Designing a minibinder against a bacterial thioesterase superfamily protein

The target was a thioesterase superfamily protein from bacteria: MSRKAYFSSPSGCPAPLCHTVERTVRFEEVDPMNIVWHGRYPGYFEDGRVALGDMYGIGYMDLYKYKIAAPIKKMQVDYIKPLHFGETFSIETMLHWTEAARMNYEFIIRNSDGEKTTTGCTVQLFVQDGELMMYQPDFFAEMCLKWKENSLSPLRPASR

The starting binder was: ETLLEFVLRNYDRMADFLRRARDEQGNRQKAYLLPLVRRMAGGDEDLSPESRRRLEQFAAFIEEFTDEELDELLAFDWSVYAN

The predicted pose of the binder on its target:
Amino acid sequence: MSRKAYFSSPSGCPAPLCHTVERTVRFEEVDPMNIVWHGRYPGYFEDGRVALGDMYGIGYMDLYKYKIAAPIKKMQVDYIKPLHFGETFSIETMLHWTEAARMNYEFIIRNSDGEKTTTGCTVQLFVQDGELMMYQPDFFAEMCLKWKENSLSPLRPASR
Amino acid sequence: ETLLEFVLRNYDRMADFLRRARDEQGNRQKAYLLPLVRRMAGGDEDLSPESRRRLEQFAAFIEEFTDEELDELLAFDWSVYAN
């Protein structure tokens, strides 16, 4: 049975921006049953989001430069199967296209066998000067324009 | 007419527009307002390209949330994120 998509993709919109990072489960991340504690997954999503954001100039340091906060307004985590201590896993992050002032991130975590273990999404909004922005900050709109025109290039080498 | 006049003069105050504007049946703020915002963005008025783009993005913002979510966003104190 298929799962519902986290975000709709209207016909003709640009494909998501994608980036994958790898991590290894650390001792402090597991519970006594040697299984990653469910509360760690937002941090794994953050690792993926940070890597993609830095790659395209829409990361936390870019937001800070323009004095924009980008709080998470929605988070969903769907647990499929556990990760275990010492396992290497990948975090695939996708930024979905939108013309609105929000960042729609999707995540897929896969274990060392390539099996999906966890999926999820986050939605961030933009806040400047204590007010919710209902249009895109200029730096984000500029990145989106290049993305739509298929002229977007990474600003920095992909992180490991 | 006063609603349209308010929006045309006050696009910088998009939150205030959403708070004040209601349809005459009182339920579906976005269903009433979204077509109006789209017409303003697509009109032949003397809008700068930047103002037109912001109105288009405002329309997209309204479209991406339910009326209930928009009400929640408007009720929240965003100044907690001010520095």

All structures and effects described here came from computation, and none was measured experimentally.

The first mutant, E64T/W78R, came out far behind the starting design in the prediction. Binder Glu64, on helix 3, had formed a salt bridge with target Arg102 and a hydrogen bond with Thr98, while Trp78, in a binder loop, had rested against target Leu125, Val127, Glu131 and Leu132. The mutant could not be placed reliably on the target. Losing a charge pair and putting arginine on a mostly hydrophobic patch could both have been costly.

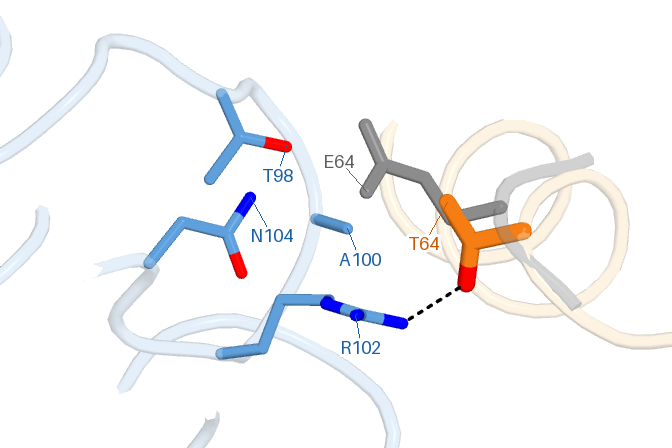
E64T is shown beside target Thr98, Ala100, Arg102 and Asn104, with the old side chain gray, the new one orange and target residues blue. Throughout, dashed lines are the polar contacts of just the one model drawn; the text counts only contacts that most of the models share.

A15V/E64Q was predicted to impair binding, so the starting design remained the incumbent. Position 15, on binder helix 1, only grazed target Met134 as either residue. Glutamine at 64 kept the size of glutamate but merely brushed target Thr98, Ala100 and Arg102, suggesting that the charge mattered. Binder Asp12 also came near the like-charged target Glu131.

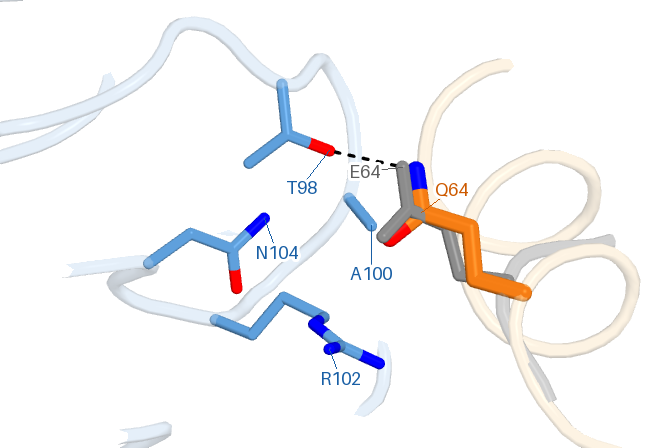
E64Q is shown with target Thr98, Ala100, Arg102 and Asn104.

R54K/A82R was expected to enhance affinity and became the incumbent. Lysine at 54, on helix 3, lay against target Tyr135 as arginine had. In the binder's C-terminal loop, Ala82 had scarcely reached target Asp129 and Gly130, whereas Arg82 contacted both and hydrogen-bonded to the Asp129 backbone. That was the more visible change, but neither edit was tested alone.

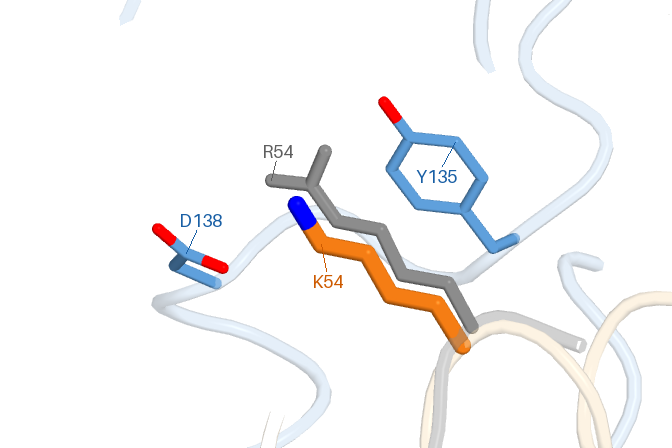
R54K is shown near target Tyr135 and Asp138.

With F61R/R82L, predicted binding was greatly reduced. Phe61, on binder helix 3, had sat among target Ala101, Leu132 and Met134. Arginine retained the Met134 contact and bonded to the backbones of Ala101 and Met133, probably poor compensation for placing a charge in nonpolar surroundings. Binder Leu82 still touched target Asp129 and Gly130 but lacked the hydrogen bond, and binder Glu64 lost part of its hold on target Arg102.

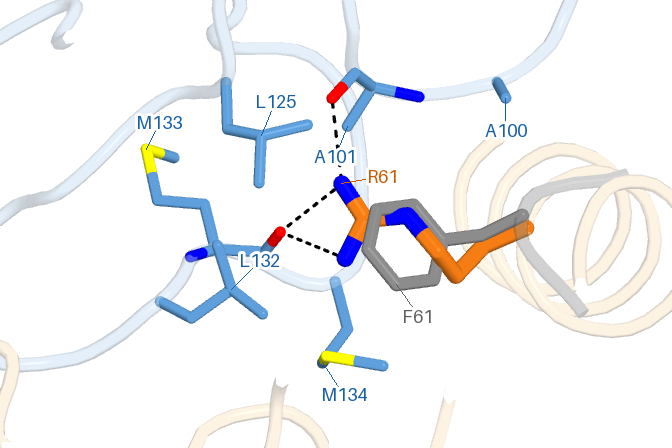
F61R is shown among target Ala101, Leu132, Met133 and Met134.

F65Q/N83E came out behind the incumbent in the prediction. The binder's loop residue Phe65 had leaned on target Arg102 and Leu125, and glutamine traded that for a hydrogen bond to target Lys73. At the binder's C-terminus, Asn83 had bonded to the backbone of target Lys67, while glutamate found no lasting partner. The new polar contact apparently did not make up for these losses.

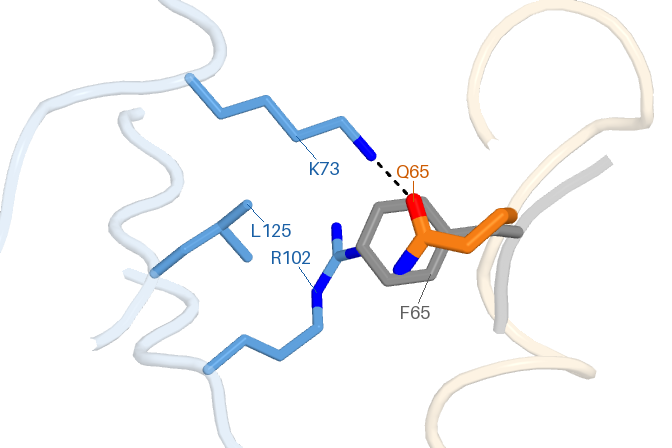
F65Q is shown with target Lys73, Arg102 and Leu125.

Q57T/F58M, on helix 3, was expected to reduce affinity sharply. Binder Gln57 had hydrogen-bonded to both the backbone and the side chain of target Gln136. Threonine stayed in contact but made neither bond, presumably because it was too short. Methionine at 58 met target Met134 as phenylalanine had, although binder Glu64 and Leu73 lost contacts farther along the interface.

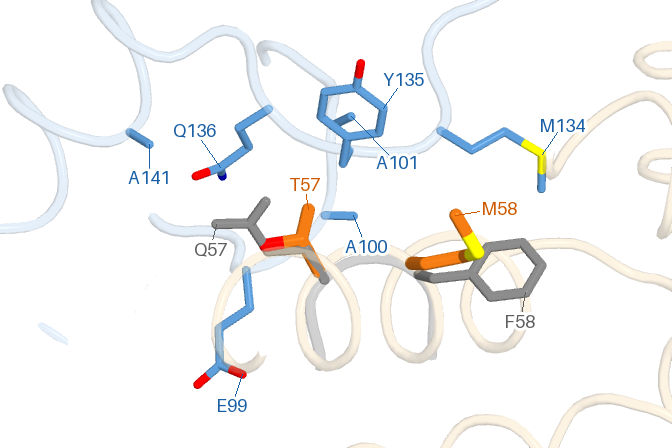
Q57T/F58M is shown facing target Ala100, Met134, Tyr135 and Gln136.

Predicted binding was reduced by E64M/F65M. Binder Met64 still lay along target Arg102, but without the salt bridge or hydrogen bonds, and Met65 held no consistent contact where the phenyl ring had been. A new salt bridge between binder Arg19 and target Glu131 did not rescue the mutant. Nonpolar contact alone seemed insufficient beside Arg102.

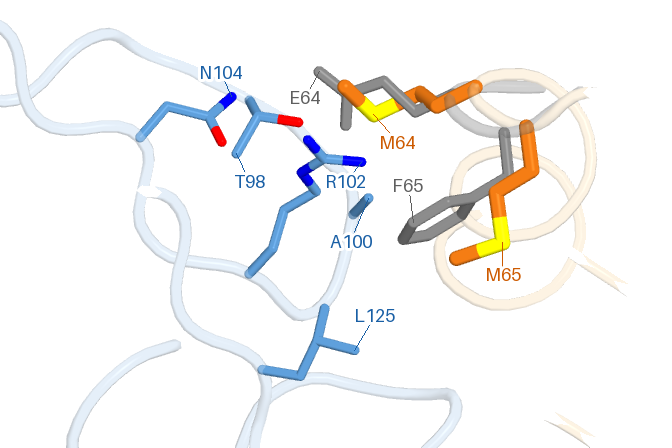
E64M/F65M is shown with target Thr98, Arg102, Asn104 and Leu125.

A15P/Q57Y was predicted to impair binding severely. Tyrosine at 57 spread across target Glu99, Tyr135, Gln136 and Ala141 yet, like threonine, made no hydrogen bond to Gln136, which suggested that bulk could not replace the glutamine amide. Proline at 15 gained contact with target Met134, but lacking a backbone NH, it may also have strained binder helix 1.

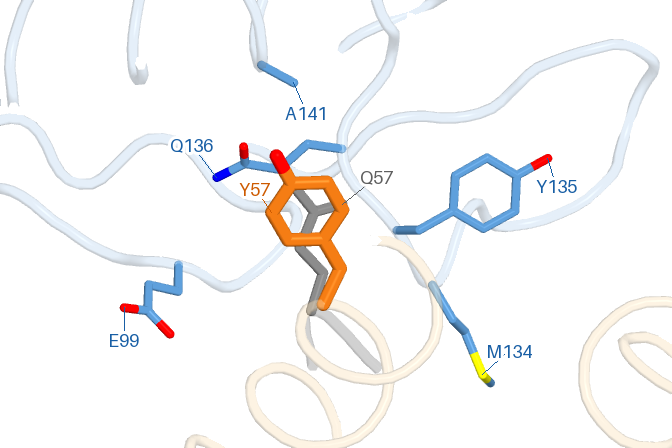
Q57Y is shown against target Glu99, Tyr135, Gln136 and Ala141.

E56R/N83Q came out ahead in the prediction, and both edits were carried forward. Glu56, on binder helix 3, had had no stable partner, while arginine just reached target Glu99, perhaps offering a better charge match. Binder Gln83 stayed against target Lys67 but bonded to the backbone of Ile68 instead. The unedited binder Arg53 also gained a salt bridge with target Asp138, a hydrogen bond to the Gln136 backbone and contact with Ala141, so some of the benefit may have been indirect.

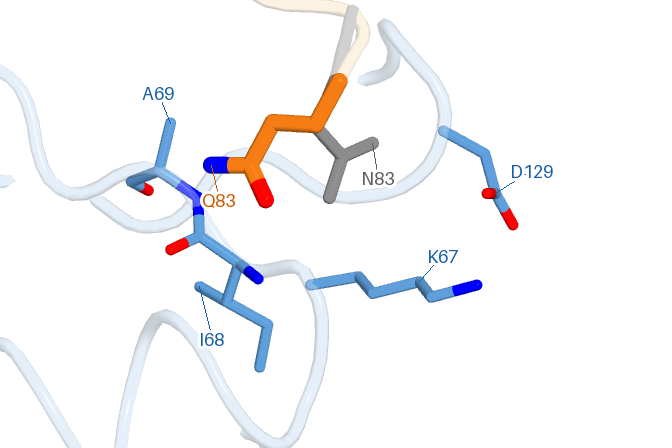
N83Q is shown beside target Lys67, Ile68, Ala69 and Asp129.

The single edit F61D was expected to reduce affinity drastically. The binder's phenyl ring had nestled against target Ala101, Leu132 and Met134, and with aspartate no dependable arrangement of the complex emerged. This mutant isolated position 61 and, together with the earlier arginine, suggested that the site needed a hydrophobic group and tolerated neither charge.

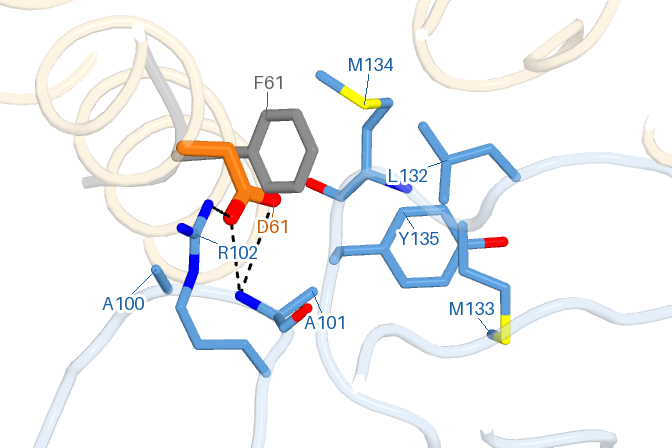
F61D is shown among target Ala101, Arg102, Leu132 and Met134.

R53Q/L73E fell behind the incumbent in the prediction. Glutamine at 53 gave up all the arginine's contacts, including the bridge to target Asp138. On binder helix 4, Leu73 had touched target Lys73, Leu125 and Leu132, whereas glutamate formed a salt bridge with the lysine and left both leucines. The new ion pair apparently could not cover the loss of the old one and of the hydrophobic packing.

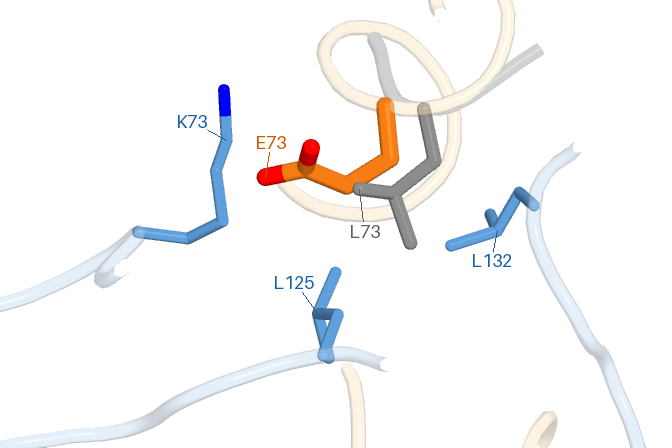
The binder edit L73E is shown with target Lys73, Leu125 and Leu132.

F58M/Q83H was predicted to impair binding. Methionine at 58 replaced the ring's packing against target Met134 with a bond between backbones, and histidine at 83 let go of target Lys67 and Ile68. Contacts along binder helix 1 shifted too, with Tyr11 leaving the target as Ala15 and Arg19 engaged it. Either edit could have been responsible.

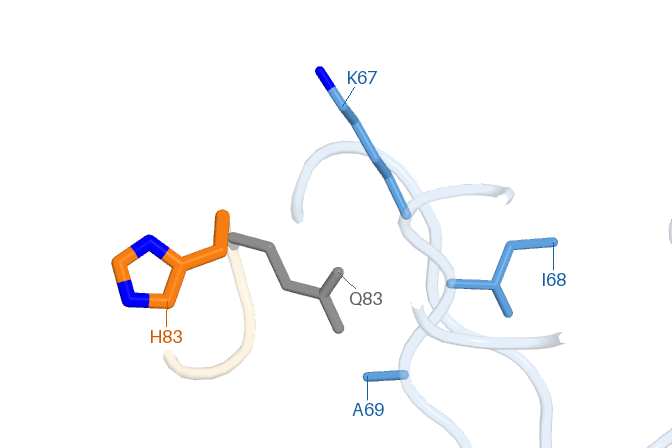
Q83H is shown near target Lys67, Ile68 and Ala69.

With K30A, predicted binding was greatly improved, and this mutant became the incumbent. Local contacts hardly explained it: Lys30, on binder helix 2, had made no persistent contact, and alanine only skimmed target Met134. Elsewhere, however, binder Tyr11 withdrew from the target, binder Phe17 settled on target Met134, binder Asn27 bonded to the backbone of target Leu132, and binder Arg28 formed a salt bridge with target Asp129. Removing the long, charged side chain plausibly let helix 2 and the loop before it approach the target.

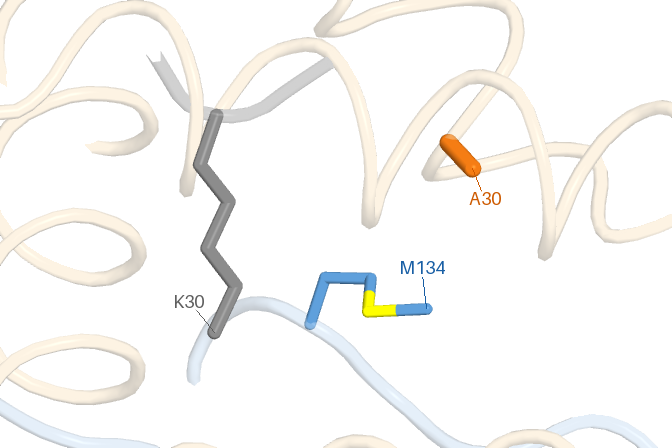
K30A is shown beside target Met134, with the old binder laid onto the new pose.

R28N, also on helix 2, came out far behind in the prediction. Binder Arg28 had made salt bridges with target Asp129 and Glu131, plus a backbone hydrogen bond with the latter. The short, neutral asparagine kept none of these. The contacts recently gained by binder Phe17 and Asn27 vanished as well, implying that the arginine anchored the new arrangement.

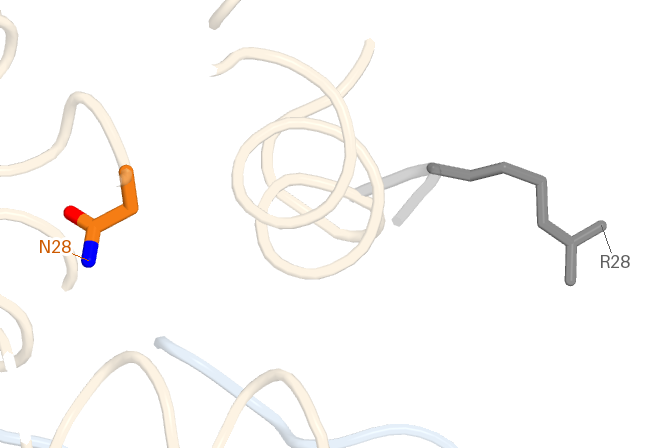
R28N is shown with the old binder laid onto the new pose and no target residue close enough to draw.

K54H/R82A left predicted binding essentially unchanged, and the incumbent stayed. Histidine at 54 rested on target Tyr135, as lysine and arginine had. Alanine at 82 lost the hydrogen bond to target Asp129 and only grazed Gly130. That bond therefore seemed dispensable in this setting, unless the histidine had offset its loss.

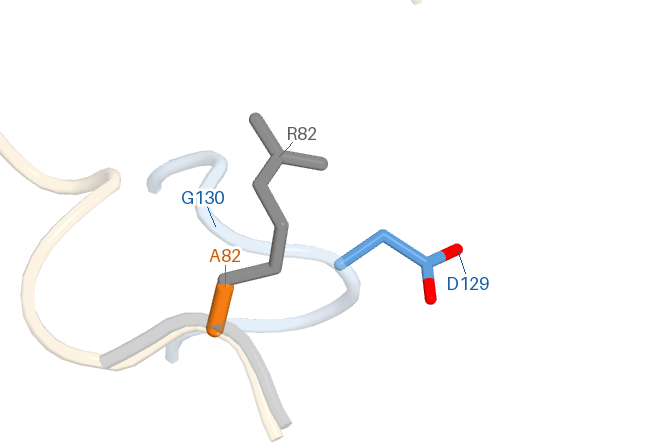
R82A is shown with target Asp129 and Gly130.

The best design overall carried K30A/R54K/E56R/A82R/N83Q and came out far ahead of the start in the prediction, with a confidently modelled interface. Its sequence was: ETLLEFVLRNYDRMADFLRRARDEQGNRQAAYLLPLVRRMAGGDEDLSPESRRKLRQFAAFIEEFTDEELDELLAFDWSVYRQ

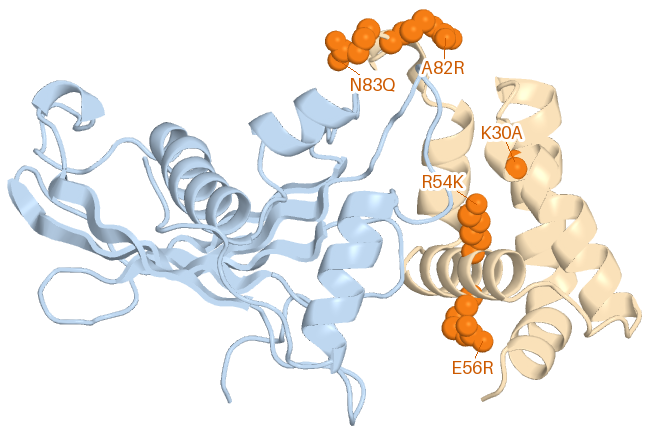
The whole final complex is shown with the target pale blue, the binder pale orange and the side chains that differ from the start as orange spheres.

Taken together, the predictions favored a hydrophobic center surrounded by specific polar contacts. The center called for an aromatic side chain at binder position 61, against target Ala100 and Ala101. Paired edits also supported, less directly, keeping binder Phe58 on target Met134 and binder Phe65, Leu73 and Trp78 over the patch formed by target Leu125, Val127 and Leu132. Around it, the preferred binder residues were Arg28 facing target Asp129 and Glu131, Gln57 bonding to target Gln136, and Glu64 pairing with target Arg102. A small residue at binder position 30 was strongly favored, probably to let helix 2 join the interface. Binder Arg56 and Gln83 were favored as a pair, while positions 54 and 82 looked more tolerant. The predictions argued against putting charges into the hydrophobic center, removing the charge at 28 or 64, and trading the hydrogen bonds at 57 for packing alone.